# Substitutions in a minibinder against thioredoxin

The target was thioredoxin from Pentapetalae.

Target sequence: MQAVPIVTDATWESLVLKADGPVLVEFWAPWCGPCRMIHPVIGELAKQYDGKLKCFKLSTDDSPSIATQYGIRSIPTIMIFINGEKKDAVIGAVPKTTLIASIEKFL

Starting binder sequence: GLKFSKKDRKEYEKTMEELGKELKEIGLYEEWEKMKNAGYKEFIKEFRKVDEKFYEIYGKEPSDESLAKVNRIQAMLNELRDLLEKAQ

The two are predicted to dock like this:
Amino acid sequence: MQAVPIVTDATWESLVLKADGPVLVEFWAPWCGPCRMIHPVIGELAKQYDGKLKCFKLSTDDSPSIATQYGIRSIPTIMIFINGEKKDAVIGAVPKTTLIASIEKFL
Amino acid sequence: GLKFSKKDRKEYEKTMEELGKELKEIGLYEEWEKMKNAGYKEFIKEFRKVDEKFYEIYGKEPSDESLAKVNRIQAMLNELRDLLEKAQ
Repeated sequence: MQAVPIVTDATWESLVLKADGPVLVEFWAPWCGPCRMIHPVIGELAKQYDGKLKCFKLSTDDSPSIATQYGIRSIPTIMIFINGEKKDAVIGAVPKTTLIASIEKFL
Repeated sequence: GLKFSKKDRKEYEKTMEELGKELKEIGLYEEWEKMKNAGYKEFIKEFRKVDEKFYEIYGKEPSDESLAKVNRIQAMLNELRDLLEKAQ
């Protein structure tokens, strides 16, 4: 299981906006049980799509500026970015197959 | 005091009752009772406790059925939070 790296308000531009290829970001917080329930799935997907998709997680507690900018009202929220633009958002602790379907639209 | 529109009050009461059924089924009825008459700040406090308890109840590899129940409960909690925020 691959650890999913963290992105923050400070690293958002370089890691997400300027990334080459699609980027998946989970918006989460340490107190969010449903977020923690899907973290292993996101790790599996990061491994499965290594070289095709970059995966990060952003804590809404630690990085409120980006969370506000993208209108995060609930967590977990998973967003897919391409060329710095949001292309999809998946709300809630959804099954792995739902996340795969979202990812496959942009490979 | 909370300032609900007539429409928002009806939705708040309906959703709060539905949330109670779901929370009671998974052993979180005490959390629901604290939420039932809470204003925005206290509701957020209890919402966070419920979210923390999901991991204790279901762990890190829940079934699809457990995920669906968690998502349904979270959807209701988010709706209630938004209604309370608007009404405060």

All structures and outcomes described here were computed, and none was measured experimentally.

## Helix 3 and the target's Trp31–Pro34 segment

The first mutant, Phe47→Tyr in helix 3 of the binder, ranked level with the parent sequence and was not kept. Neither ring touched the target consistently, so the added hydroxyl apparently had little to act on.

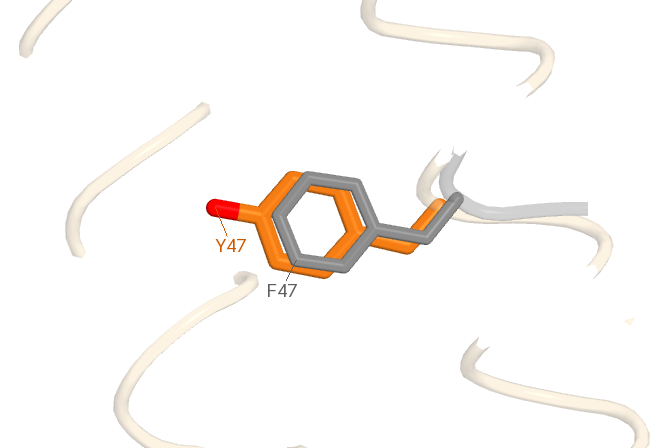
Phe47→Tyr, with the old side chain in gray and the new in orange; target residues, blue in the close-ups, are too distant to appear here. Only one of the repeated predictions is pictured each time, with dashes for its possible hydrogen bonds; only those that persist from model to model count as bonds in the text.

Arg48→Phe with Gln74→Tyr ranked far lower and was discarded. In the parent sequence, Arg48 lay against the target's Trp31, while Gln74, in helix 4, touched the target's Pro34 and hydrogen-bonded to its Ile75 backbone. The mutant could not be placed reliably, so neither aromatic ring could be blamed individually.

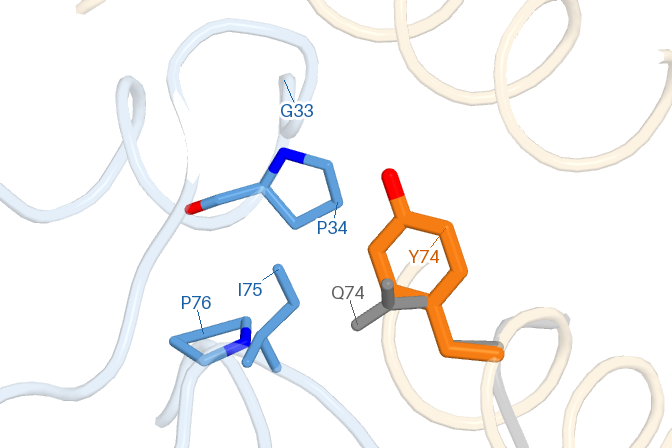
Gln74→Tyr, overlaid on the parent's pose, with target Gly33, Pro34, Ile75 and Pro76.

Asp51→Ser ranked higher and became the parent sequence. Serine retained the contact with the target's Trp31 and the main-chain hydrogen bond to its Gly33, gave up touching Pro34, and added a side-chain hydrogen bond to the Gly33 backbone. A small, neutral hydroxyl probably suited this close approach better than a carboxylate, which is costly to remove from water. The binder's Asn78 also gained a hydrogen bond to target Ser74.

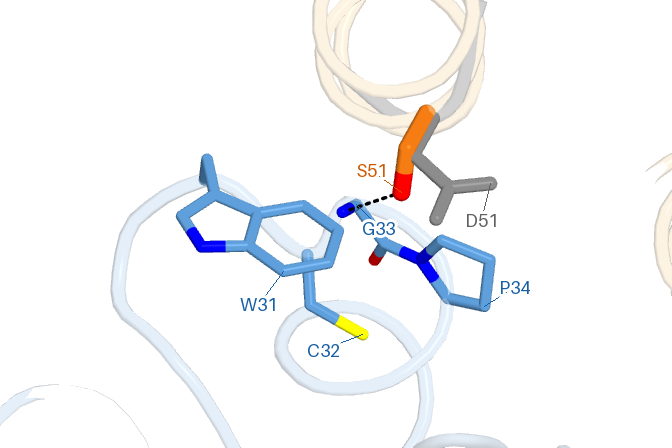
Asp51→Ser beside target Trp31, Cys32, Gly33 and Pro34.

## The target's Pro34, Met37 and flanking loops

The mutant combining Lys53→Asp and Gln74→Met ranked higher, and both substitutions were carried forward. Position 53, in helix 3, had no lasting target contact in either form. Methionine stayed against the target's Pro34 without glutamine's bond to the Ile75 backbone, and the binder's Asn78 now touched target Ser74 without a hydrogen bond. A flexible nonpolar chain may suit the proline ring, although neither substitution was tested alone.

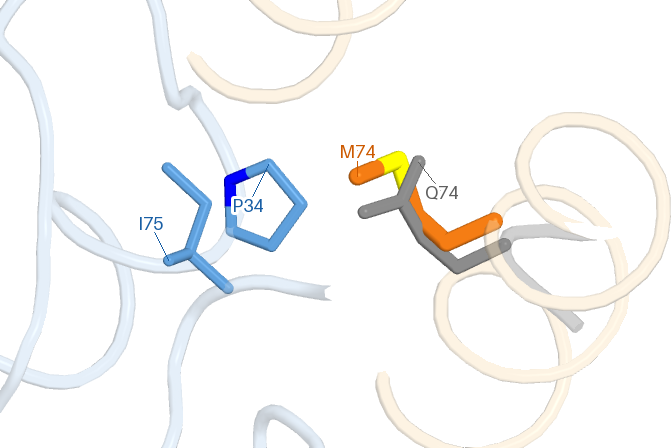
Gln74→Met with target Pro34 and Ile75.

Phe54→Trp in helix 3, together with Asn78→Asp in helix 4, ranked far lower, and the pair was dropped. Tryptophan met the target's Pro34 as phenylalanine had, and aspartate added a hydrogen bond to target Ser74. However, the binder's Val70 lost contact with target Met37, suggesting that the larger ring disturbed the neighboring packing.

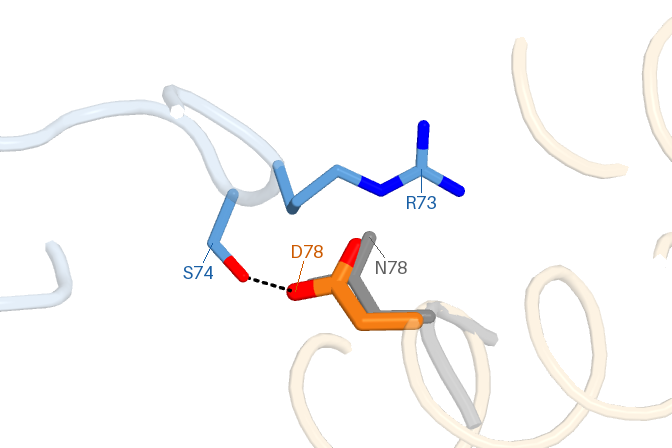
Asn78→Asp near target Arg73 and Ser74.

Asp64→Ala and Asn71→Met, both in helix 4, gave a lower-ranking mutant that was not retained. Alanine lost aspartate's contact with the target's Pro95. Asn71 had rested on target Gly92 and Ala93 and hydrogen-bonded to the Ala93 backbone, whereas methionine made only packing contacts with Ala93 and Val94. Leaving that backbone without its partner may have outweighed a new contact between the binder's Phe47 and target Trp31.

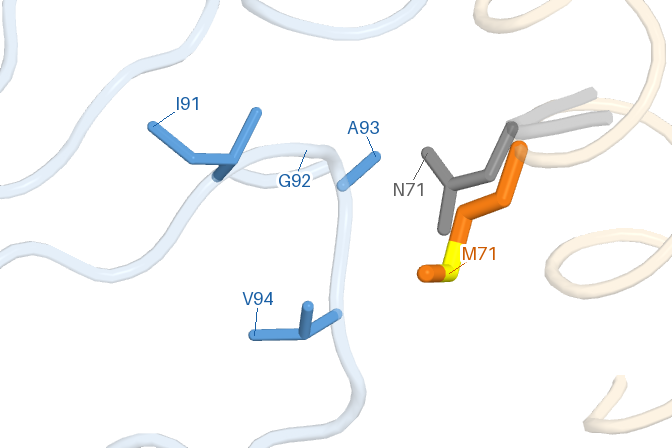
Asn71→Met alongside target Ile91, Gly92, Ala93 and Val94.

With Tyr55→Met, Leu67→Lys and Arg81→Phe, the binder ranked far lower, and the parent sequence stood. Tyr55, in helix 3, had covered the target's Arg36 and Met37. In helix 4, Leu67 had covered target Ala93 and Pro95, and Arg81 had hydrogen-bonded to the target's Arg73 backbone. No dependable complex was predicted, perhaps because widely separated anchors changed together and a charge was placed against a nonpolar patch.

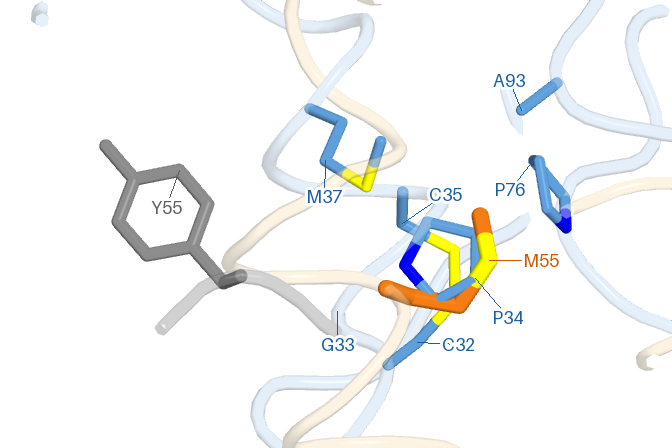
Tyr55→Met, superimposed on the parent's pose, with target residues including Gly33, Pro34 and Met37.

The combination of Phe54→Leu, Pro62→Ile and Asn78→Asp ranked higher and replaced the parent sequence. Leucine preserved the contact with the target's Pro34, and isoleucine, in the loop between helices 3 and 4, preserved that with its Met37. Aspartate again hydrogen-bonded to target Ser74, and the binder's Phe47 reached target Trp31. Aliphatic chains plausibly fitted this nonpolar surface well, but the gain could not be assigned to one substitution. Since Asp78 appeared here too, Trp54 was the likelier cause of the earlier drop.

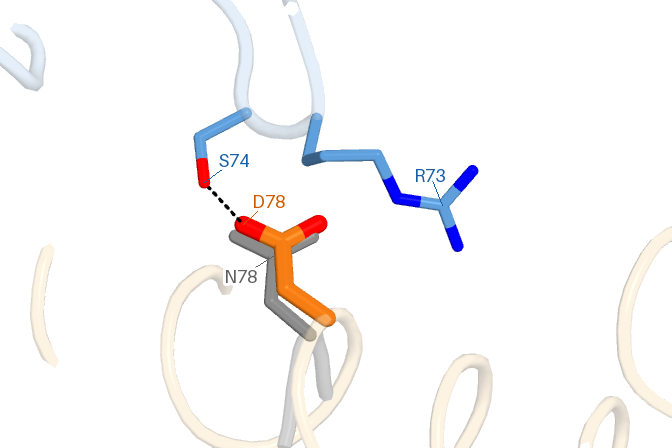
Asn78→Asp shown with target Arg73 and Ser74.

Leu67→Tyr with Val70→Asp ranked lower and was set aside. Tyrosine extended leucine's reach from the target's Ala93 and Pro95 to its Met37 and Val94. Aspartate, in helix 4, lay where valine had, against target Pro34 and Met37. Neither can compensate a charge, so burying the carboxylate may have cost more than the broader contact returned.

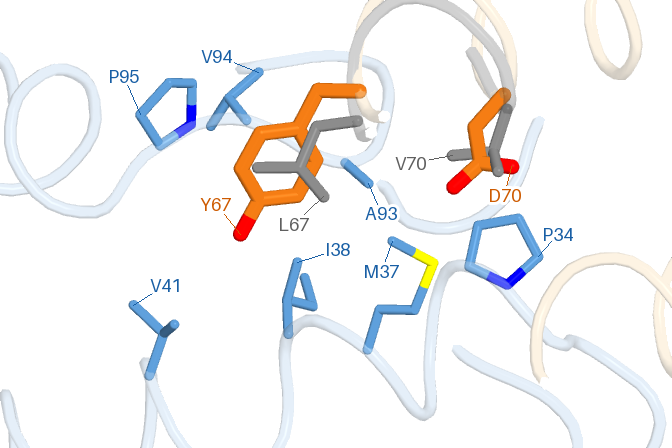
Leu67→Tyr and Val70→Asp with target residues including Pro34, Met37, Ala93, Val94 and Pro95.

## The Trp31 and Arg73 sides of the interface

The reversion Ser51→Asp ranked far lower, so serine stayed. Aspartate touched the target's Trp31 and Pro34 but lacked the hydrogen bonds that serine now made to the Trp31 and Gly33 backbone. Nearby, the binder's Phe47 left target Trp31, Glu52 lost its main-chain bond to that residue, and Leu54 left target Pro34. This single substitution thus appeared to unseat a stretch of helix 3.

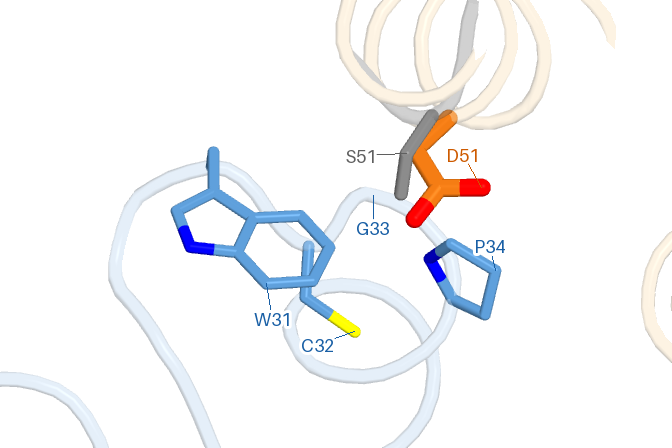
Ser51→Asp against target Trp31, Cys32, Gly33 and Pro34.

Glu52→Asp with Asp64→Arg left the ranking essentially unchanged and was not adopted. Asp52 kept the main-chain bond to the target's Trp31 but no longer packed against it, gaining instead a salt bridge and a backbone hydrogen bond with target Arg36. Asp64 had only grazed target Pro95, and arginine found no stable partner. The gains and losses may have offset each other.

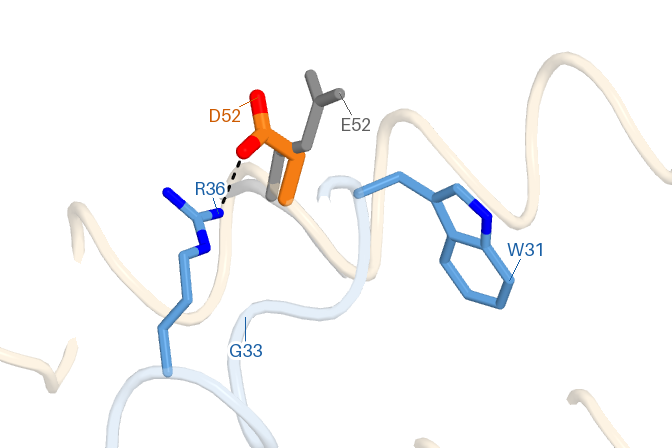
Glu52→Asp with target Trp31, Gly33 and Arg36.

A mutant bearing Phe47→Thr, Leu54→Tyr and Arg81→Leu ranked far lower and was rejected. The replaced residues had engaged the target's Trp31, Pro34 and Arg73 backbone, respectively. Threonine offers less surface, tyrosine is bulkier, and leucine has no side-chain hydrogen-bond donor, but with the binding position uncertain, these effects could not be separated.

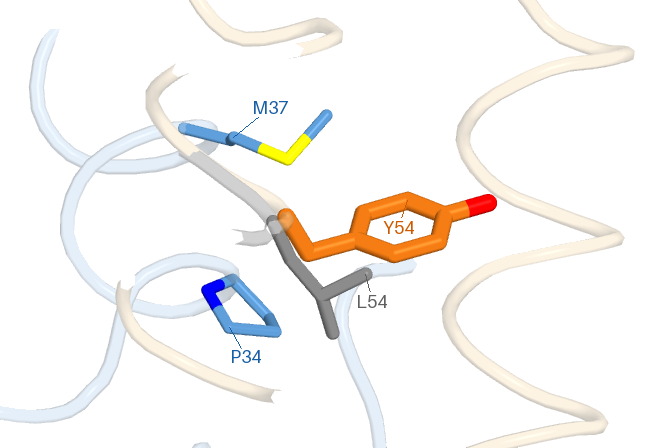
Leu54→Tyr near target Pro34 and Met37.

Asp78→Glu ranked about the same as the parent sequence, which was retained. The longer acid kept the packing and hydrogen bond with the target's Ser74 and also bonded to its Ile75 backbone. The contacts did not explain why this brought no advantage.

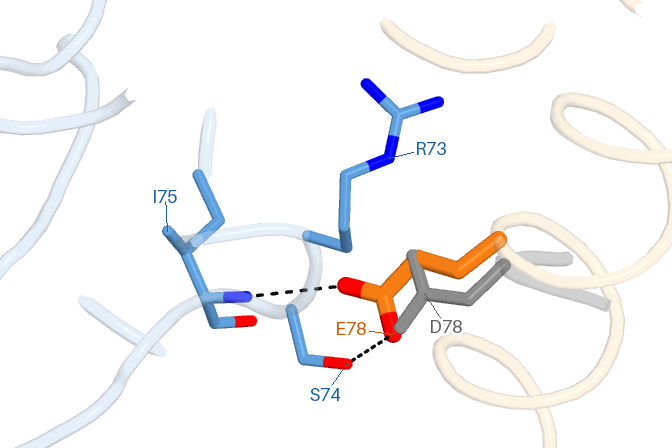
Asp78→Glu with target Arg73, Ser74 and Ile75.

Ser51→Ala, Glu52→Trp and Asn71→Lys together ranked far lower and went no further. The prediction gave no trustworthy placement. The substitutions removed the hydroxyl that bonded to the target's Trp31 and Gly33, added bulk beside its Trp31, and replaced the amide that bonded to its Ala93. Any of these could have contributed.

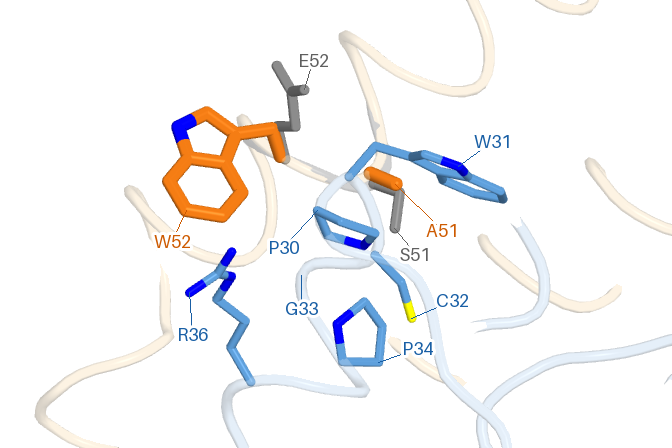
Ser51→Ala and Glu52→Trp beside the target's Pro30–Pro34 segment and Arg36.

## Partners of the target's backbone and Pro34

Pairing Ser51→Gln with Arg81→His produced a mutant that ranked far lower and was not kept. Glutamine touched the target's Trp31 and Pro34 without reproducing serine's side-chain bonds. As with Asp51, the binder lost Glu52's main-chain bond to target Trp31 and Leu54's contact with target Pro34, suggesting that size mattered as well as charge. Histidine, meanwhile, lost arginine's bond to the target's Arg73 backbone.

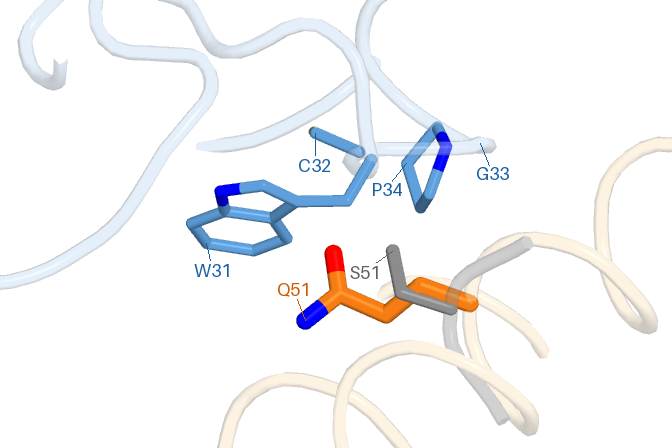
Ser51→Gln with target Trp31, Cys32, Gly33 and Pro34.

Restoring starting residues through Ser51→Asp, Ile62→Pro and Asp78→Asn ranked far lower, leaving the parent sequence in place. Aspartate touched the target's Trp31, Cys32 and Pro34 but formed none of serine's hydrogen bonds, and the binder's Phe47 and Glu52 lost hold of Trp31. Proline only brushed target Met37, and asparagine did not hydrogen-bond to target Ser74. Asp51 alone had caused a large drop, so the other reversions' share was unclear.

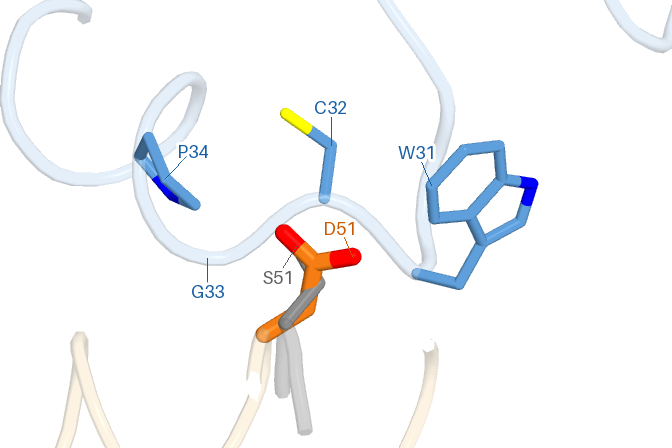
Ser51→Asp next to the target's Trp31–Pro34 segment.

Ser51→Asp with Met74→Gln ranked lower and was also discarded. Serine's side-chain bonds again disappeared, along with Glu52's main-chain bond to target Trp31 and Leu54's contact with target Pro34. Glutamine exchanged methionine's packing on Pro34 for a bond to the target's Ile75 backbone. The drop was milder than with Asp51 alone, so it gave no evidence against glutamine itself.

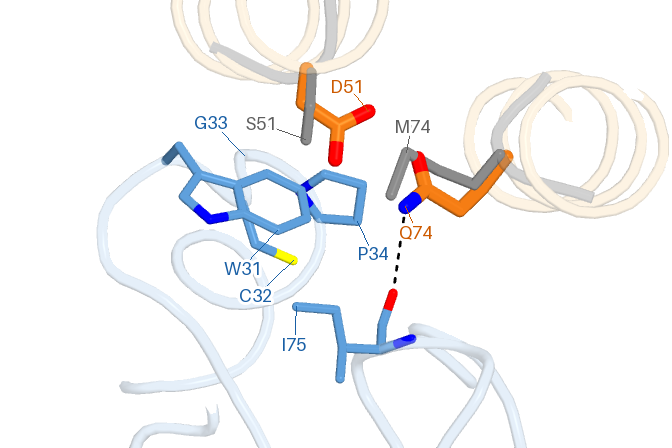
Ser51→Asp and Met74→Gln with target Trp31, Cys32, Gly33, Pro34 and Ile75.

Glu52→Pro combined with Met74→Leu ranked lower and was not carried forward. Leucine maintained the contact with the target's Pro34. Proline still touched target Trp31 but lost the main-chain hydrogen bond to it. Because proline lacks a backbone NH and tends to distort helices, it was the likelier cause.

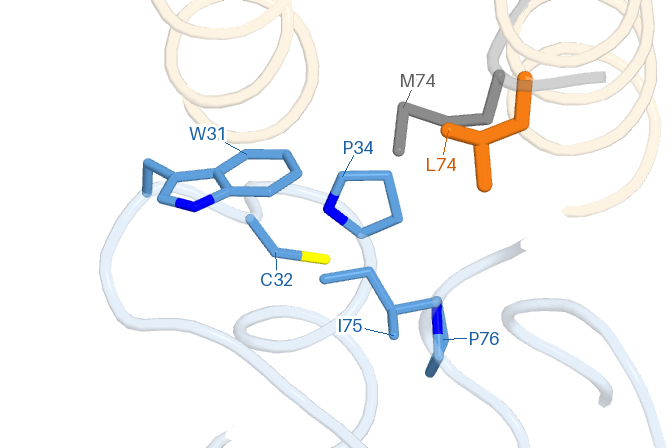
Met74→Leu with target Trp31, Cys32, Pro34, Ile75 and Pro76.

The Val70→Lys and Asn71→Ile mutant ranked far lower, and the parent sequence remained. No reliable complex emerged. Lysine introduced a charge where valine had met the target's Pro34 and Met37, and isoleucine lacked the amide that had bonded to its Ala93 backbone. Both changes plausibly mismatched the surface.

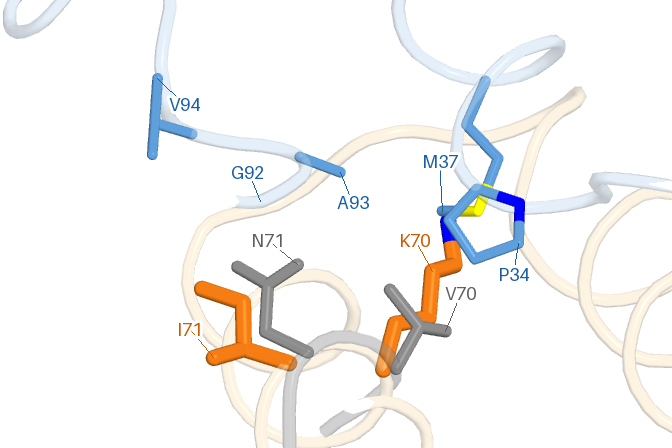
Val70→Lys and Asn71→Ile, laid over the parent's pose, with target Pro34, Met37, Gly92, Ala93 and Val94.

## The interface as a whole

The best design carried Asp51→Ser, Lys53→Asp, Phe54→Leu, Pro62→Ile, Gln74→Met and Asn78→Asp. It ranked far higher than the starting binder, and its interface was predicted with confidence.

Final binder sequence: GLKFSKKDRKEYEKTMEELGKELKEIGLYEEWEKMKNAGYKEFIKEFRKVSEDLYEIYGKEISDESLAKVNRIMAMLDELRDLLEKAQ

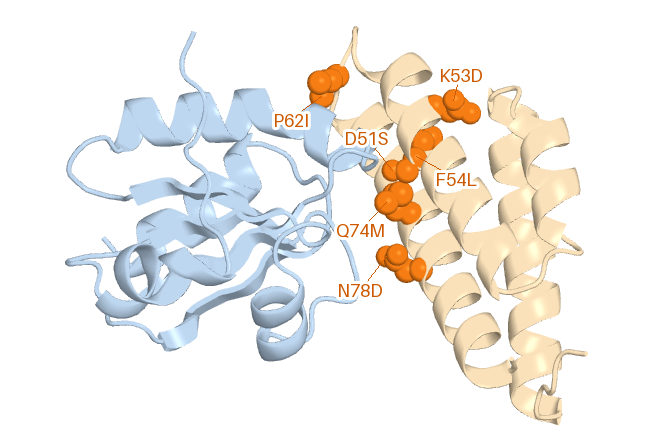
The whole final complex, with the target in pale blue, the binder in pale orange and side chains that differ from the start as orange spheres.

The predictions most clearly favored serine at binder position 51, small enough to approach the target's Trp31 and Gly33 and bond to their backbone. Around it, the binder's Phe47, Arg48 and Glu52 enclosed target Trp31, with Glu52 adding a main-chain bond and Arg48 a salt bridge to target Asp61.

Over the target's Pro34 and Met37, the favored design placed aliphatic chains (Leu54, Ile62, Val70 and Met74) beside the rings of Tyr55 and Tyr58, while Leu67 covered target Ala93 and Pro95. Along the flanking loops it used polar groups: Asn71 for the target's Ala93 backbone, an acid at 78 for its Ser74, and Arg81 for its Arg73 backbone. The binder's Asp82 and Glu85 paired with Arg73, probably offsetting the nearby positive charge of Arg81.

The predictions argued against aspartate at 51. Less directly, because these changes came in combinations, they disfavored glutamine at 51, proline at 52, tryptophan or tyrosine at 54, charges at 67 or 70, and replacement of Asn71 or Arg81. Overall, they favored snug nonpolar packing and satisfied backbone hydrogen bonds over simply adding contacts.